Interviewer: The surface this minibinder covers, on the ribonuclease P protein component from Pseudomonadota, spans helices, strands and loops, with hydrophobic patches set among many arginines.

The target sequence is: MPFQSAQRLRHKSEFDRVYREARRCGDAYFAIASCNTGRAFPRLGLSIAGRIVGNAVRRNRIKRLIRESFRQHQHELPPVDIVVNARSGARTADNAAIVRSLEKHWRTVIKQCASS

The starting binder is: QSAIEEILELLKEPINNDAYYSMRMLLFGVEEEMSLKDLLELTKEIAPENYDVVKEIVDFYKEIKRREEERNQ

Folding the sequences together gives this model.
């Protein structure tokens, strides 16, 4: 299923709510915040600072990898709002390392939501 | 690279939305390295144009930590 416009967090208020209510996880590549919603589907917001990951080209590559991984796993994810920040480890990581980290974090988000 | 090193990198230019939310997550690692008071004083010294935004981020962090503390009691 394609990644749709409705599955994106865009507004400051949406990001603020996630950060206020979130469960958090992370590693050297990413910091992840997620919170439950009343929706029927997961949503993704990205906050990728160019100074952390190096430049606009690297920033766009990392955003594409996150979106593609989210799209591939969206049917396994609970109906949470998720925000992904990149850490400096992502700057020099190869695609395989990035993808493995994201897959680990999707599993963590699933476990965190299943707690009730 | 430590949370402080990443914050210092972000402070080299005006804080945009991506940097803002990156810093909100980074603060959860900062207190192991530096007090929030010292972070605010450093920001005032090296990046005064970012001081008000960083103070806002610190205030949000403190409120989140307060709510987490209440939930755990």

What are the comparisons based on?

Designer: Every binding outcome is computed from a predicted structure, and neither is measured.

Interviewer: Would arginine in place of binder Lys12, arginine in place of Met25 and tyrosine in place of Arg67 make a stronger or weaker candidate?

Designer: Far weaker, it seems, with no reliable pose predicted. Met25 lies against target Tyr19, Arg24 and Ala31, where a positive charge may fit poorly, but the three mutations cannot be separated.

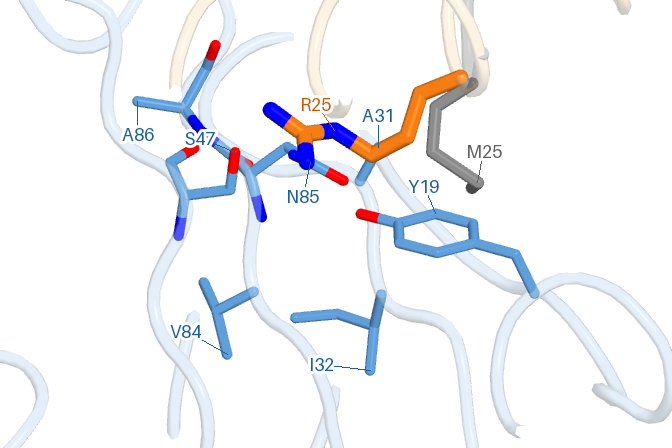
Arginine in place of Met25, overlaid on the earlier pose near target Tyr19 and Ala31, with the old side chain gray, the new orange and target residues blue. The close-ups each come from a single predicted structure, whose polar contacts are dashed; a bond that most other predictions lack is treated as absent in the text.

Interviewer: With threonine in place of Gln1, tryptophan in place of Glu6 and isoleucine in place of Glu9, does it bind more or less avidly?

Designer: Far less avidly, by prediction, and its placement becomes uncertain. Losing the glutamates' salt bridges to target Arg87 and Arg51 may contribute.

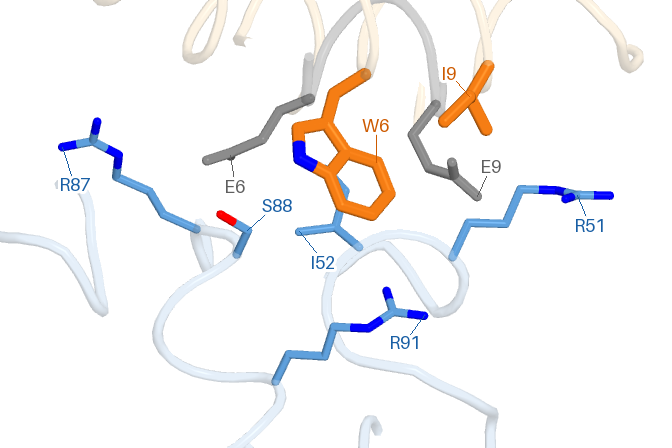
Tryptophan in place of Glu6 and isoleucine in place of Glu9, near target Arg51 and Arg87.

Interviewer: Could arginine in place of Glu6, tryptophan in place of Asp18 and tryptophan in place of Leu26 cost some grip?

Designer: Yes, the predicted grip loosens greatly, leaving no dependable pose. Salt bridges to target Arg87 and Arg59 lose their acids, and Leu26, which rests against that same Arg87, becomes bulkier.

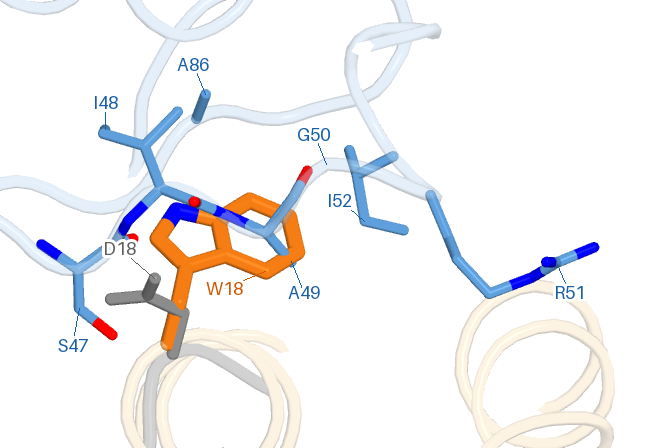
Tryptophan in place of Asp18, overlaid on the earlier pose near target Ser47, Ile48 and Ala49.

Interviewer: What does asparagine in place of Glu32 do to affinity?

Designer: It sharply reduces predicted affinity, and no convincing pose emerges. Glu32, in the binder's second helix, has no stable target contact, so contacts don't explain this.

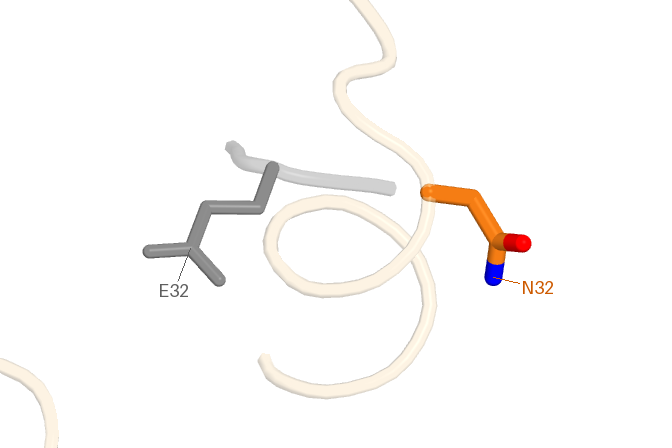
Asparagine in place of Glu32, overlaid on the earlier pose.

Interviewer: Evaluate lysine in place of Ile4.

Designer: Predicted affinity decreases. Neither residue engages the target steadily from this first-helix position, and the cause is unclear.

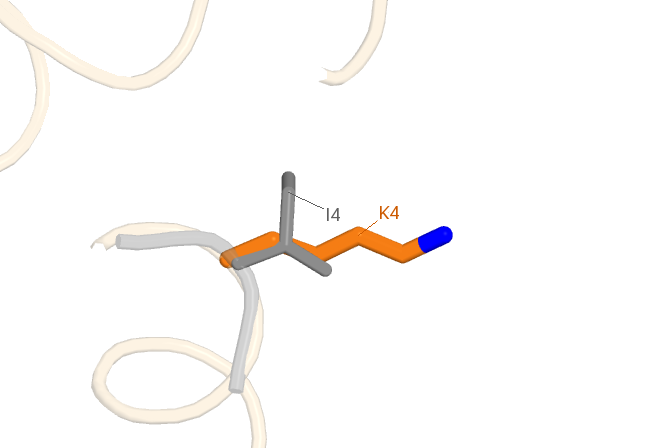
Lysine in place of binder Ile4.

Interviewer: Is the candidate stronger or weaker with asparagine in place of Leu36?

Designer: Weaker, as modelled. This third-helix position has no lasting target contact either way. Binder Glu9 loses its salt bridge to target Arg51, so the effect may be indirect.

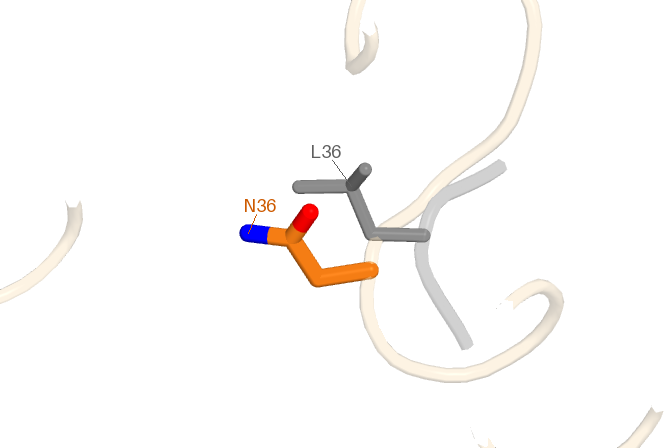
Asparagine in place of binder Leu36.

Interviewer: Is binding more or less avid with lysine in place of Ile4, arginine in place of Asn17 and glutamate in place of Gly29?

Designer: More avid, by prediction, and this becomes the working design. On the second helix, Asn17 only grazes target Ser47, whereas Arg17 lies against target Phe15. Glu29 adds a salt bridge to target Arg87. Since Lys4 alone is unfavorable, one or both of its companions probably supply the gain.

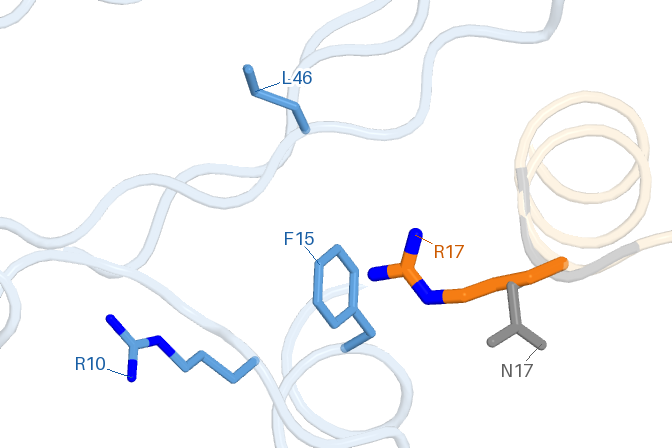
Arginine in place of Asn17, near target Arg10 and Phe15.

Interviewer: Could glutamine in place of Ala3 loosen the working design's grip?

Designer: Yes, the modelled grip loosens greatly. Both residues merely brush target Arg87. Hydrogen bonds from binder Gln1 to target Ser88 and binder Asn16 to target Arg51 disappear, suggesting an indirect cost.

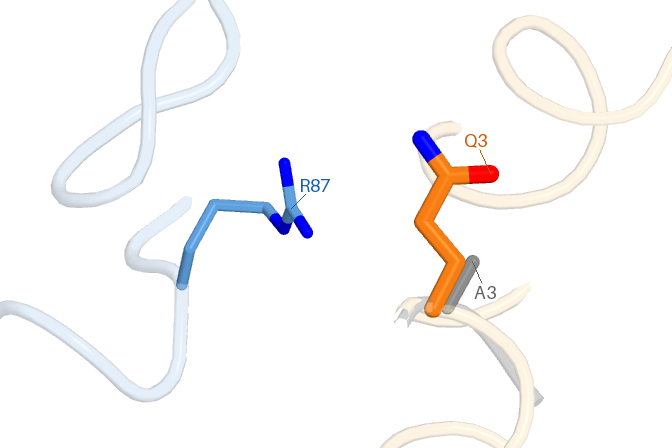
Glutamine in place of Ala3, near target Arg87.

Interviewer: What happens to affinity with leucine in place of Glu13, methionine in place of Asn16 and alanine in place of Tyr21?

Designer: Predicted affinity falls steeply, with no trustworthy pose. The two original loop residues hydrogen-bond to target Arg51, while Tyr21 covers target Phe15 and Tyr19. Losing either the polar groups or the ring could matter.

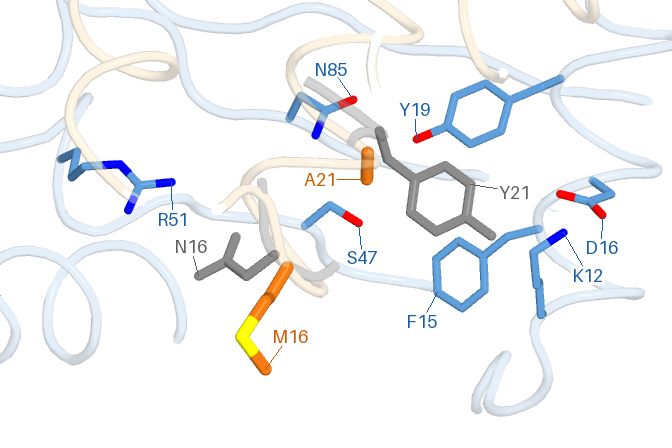
Alanine in place of Tyr21 and methionine in place of Asn16, near target Phe15, Tyr19 and Arg51.

Interviewer: Assess isoleucine in place of Leu10, glutamate in place of binder Arg24 and alanine in place of Leu26.

Designer: Computed affinity decreases greatly. Ile10 preserves leucine's contacts, and position 24 trades a salt bridge with target Asp16 for one with target Arg24. However, position 24 no longer leans on target Tyr19, nor position 26 on target Arg87, so lost packing is a plausible cause.

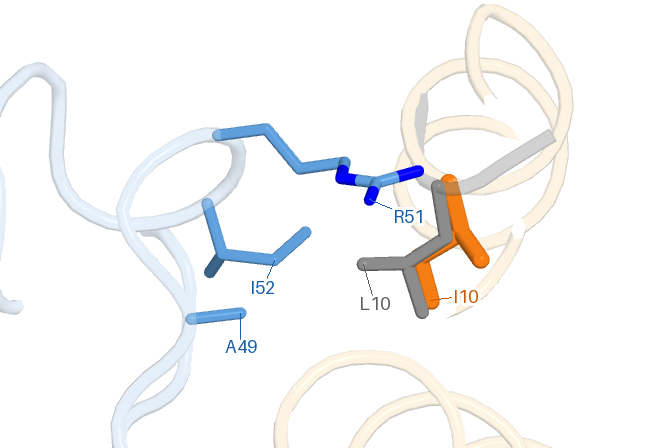
Isoleucine in place of Leu10, near target Arg51 and Ile52.

Interviewer: Would methionine in place of Gln1 make a stronger or weaker candidate?

Designer: Stronger, the prediction suggests, and it joins the working design. Both residues touch target Ser88 and make a backbone hydrogen bond to it. Elsewhere, binder Arg17 and Tyr21 gain hydrogen bonds to the target backbone, so the benefit may come from better overall seating.

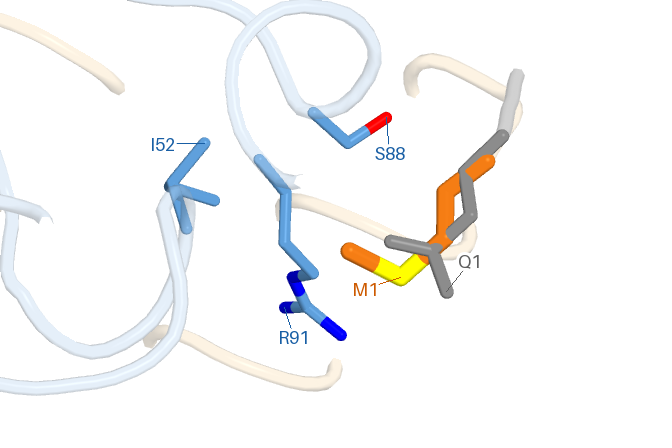
Methionine in place of Gln1, near target Ile52, Ser88 and Arg91.

Interviewer: Does it bind more or less avidly with tryptophan in place of Asp18 alone?

Designer: Far less avidly, as computed. Tryptophan still touches the target strand at Ser47 and Ala49, but gives up the backbone hydrogen bond to Ser47 and the salt bridge to target Arg59. Bulk apparently cannot replace those polar interactions.

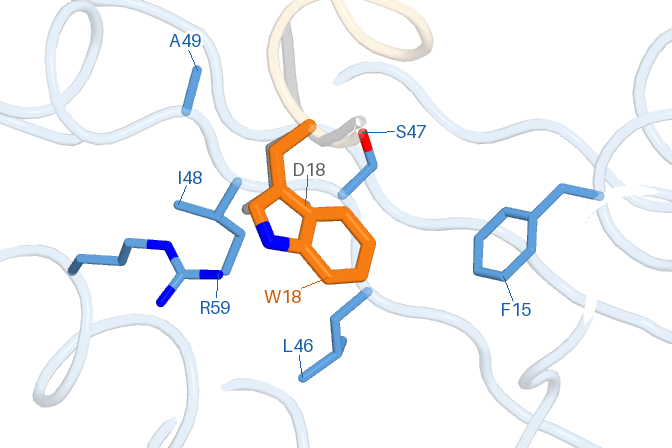
Tryptophan in place of Asp18, near target Ser47, Ala49 and Arg59.

Interviewer: Could aspartate in place of Glu13, aspartate in place of Arg17 and phenylalanine in place of Met25 cost grip?

Designer: Yes, the predicted grip loosens. Asp13 pairs with target Arg51, and Phe25 leaves target Arg24 while reaching target Ile32 and Asn85. Asp17 loses arginine's contact with target Phe15 and its hydrogen bonds to the backbone of target Arg10 and His11, which may outweigh any gains in this step.

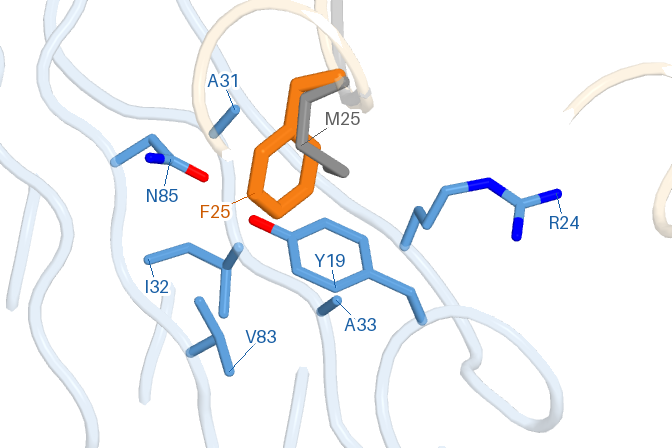
Phenylalanine in place of Met25, near target Tyr19, Ala31 and Ala33.

Interviewer: What does tryptophan in place of Glu68 do to affinity?

Designer: It greatly reduces expected affinity. The fourth-helix glutamate forms a salt bridge with target Arg24, which tryptophan hardly reaches. That charge pair seems important.

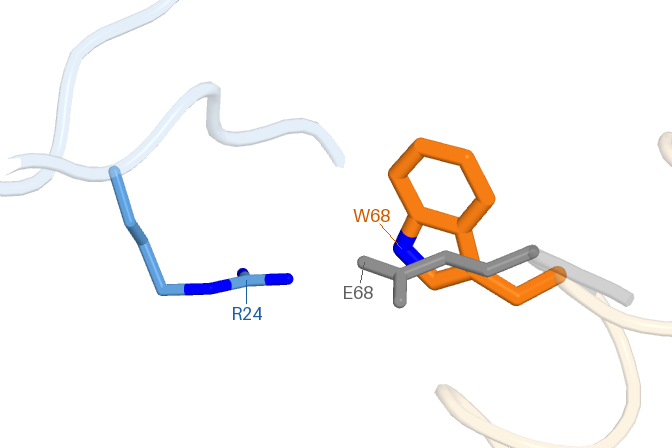
Tryptophan in place of Glu68, near target Arg24.

Interviewer: Evaluate tyrosine in place of Glu9, methionine in place of Asp18 and tryptophan in place of Tyr21.

Designer: Predicted affinity decreases sharply. Tyr9 only skims the target. Met18 and Trp21 keep much of the packing, but lose the salt bridge to target Arg59 and the hydrogen bonds to target Asp16 and Lys12, respectively. This step again suggests that polar partners matter.

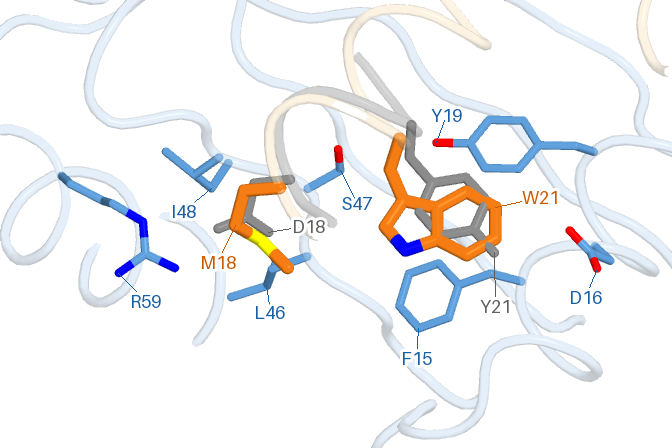
Tryptophan in place of Tyr21 and methionine in place of Asp18, near target Asp16, Tyr19 and Arg59.

Interviewer: Is it stronger or weaker with glutamine in place of Met1, serine in place of Asn16 and aspartate in place of Arg17?

Designer: Weaker, by prediction. Gln1 reverses a favorable mutation, Ser16 loses a faint contact with target Arg51, and Asp17 again gives up target Arg10, His11 and Phe15. The cost may be shared.

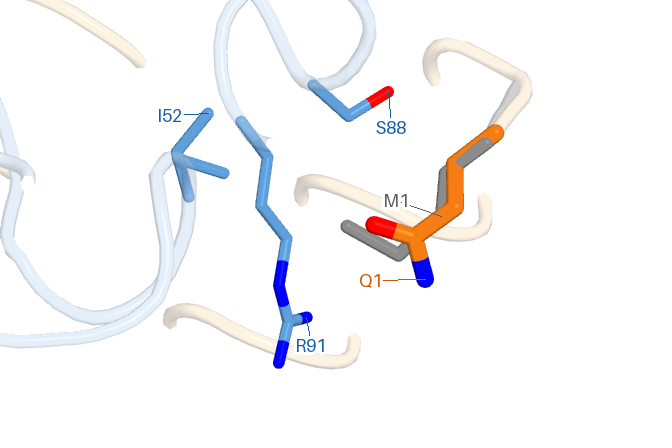
Glutamine in place of Met1, near target Ile52, Ser88 and Arg91.

Interviewer: Is binding more or less avid with serine in place of Ala19, leucine in place of binder Arg24 and isoleucine in place of Leu42?

Designer: More avid, as modelled, and all three enter the working design. Leu24 drops the salt bridge to target Asp16 but, unlike glutamate there, stays against target Tyr19, whose ring may suit a nonpolar neighbor. Ser19 scarcely meets the target and Ile42 has no steady contact. Binder Glu13 also gains a salt bridge to target Arg51. No single mutation can take the credit.

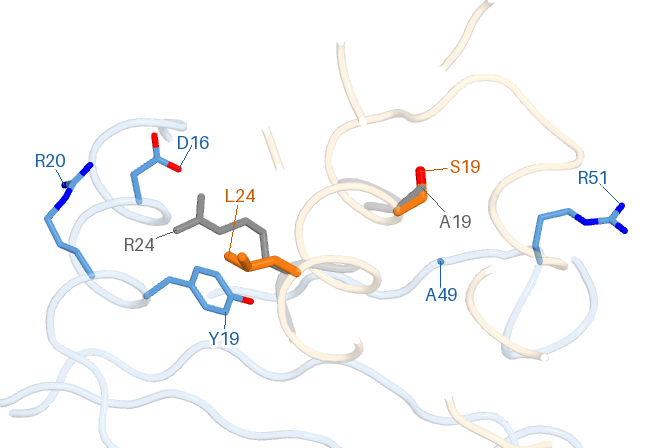
Leucine in place of binder Arg24 and serine in place of Ala19, near target Asp16, Tyr19 and Ala49.

Interviewer: Could leucine in place of Ala3, phenylalanine in place of Tyr21 and leucine in place of Ile64 cost grip?

Designer: Yes, the computed grip loosens. Leu3 makes no stable contact, and Leu64 keeps target Tyr19 while adding target Arg20. Phe21 preserves the ring packing but loses the hydrogen bonds to target Asp16 and the backbone of target Lys12, so the missing hydroxyl may contribute.

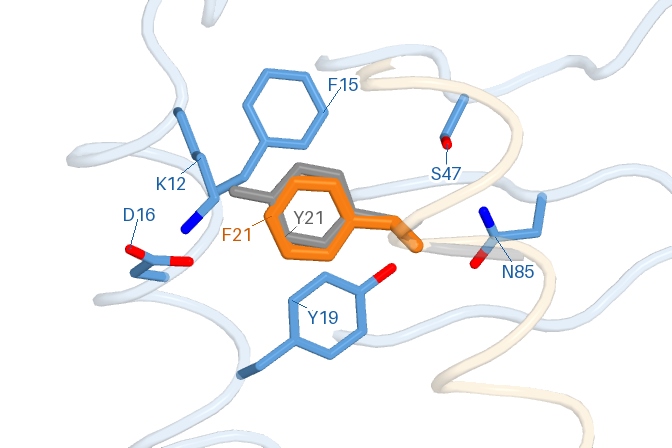
Phenylalanine in place of Tyr21, near target Lys12, Phe15, Asp16 and Tyr19.

Interviewer: Which design is best overall?

Designer: The working design carrying Met1, Lys4, Arg17, Ser19, Leu24, Glu29 and Ile42, which is predicted to bind far better than the start.

Its sequence is: MSAKEEILELLKEPINRDSYYSMLMLLFEVEEEMSLKDLLEITKEIAPENYDVVKEIVDFYKEIKRREEERNQ

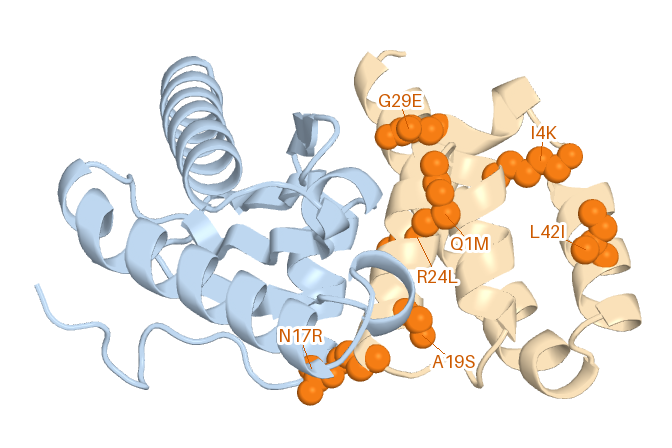
The whole final complex, with the target pale blue, the binder pale orange and side chains that differ from the start as orange spheres.

Interviewer: What does this target want from a binder?

Designer: The predictions favor acids facing its arginines. Single mutations support binder Asp18 opposite target Arg59 and binder Glu68 opposite target Arg24. Combined mutations give less direct support to Glu6 and Glu29 at target Arg87, and Glu9 and Glu13 at target Arg51.

They also favor a second helix that covers target Phe15 and Tyr19, using a long, hydrogen-bonding arginine at 17, tyrosine's ring and hydroxyl at 21, and nonpolar leucine and methionine at 24 and 25. Methionine is preferred to glutamine at binder position 1.

They weigh against trading paired acids for bulky hydrophobic residues, and against combinations that put aspartate at 17 or remove Tyr21. Binder positions with little target contact, such as 3, 32 and 36, also need care, since one mutation there can lower predicted affinity.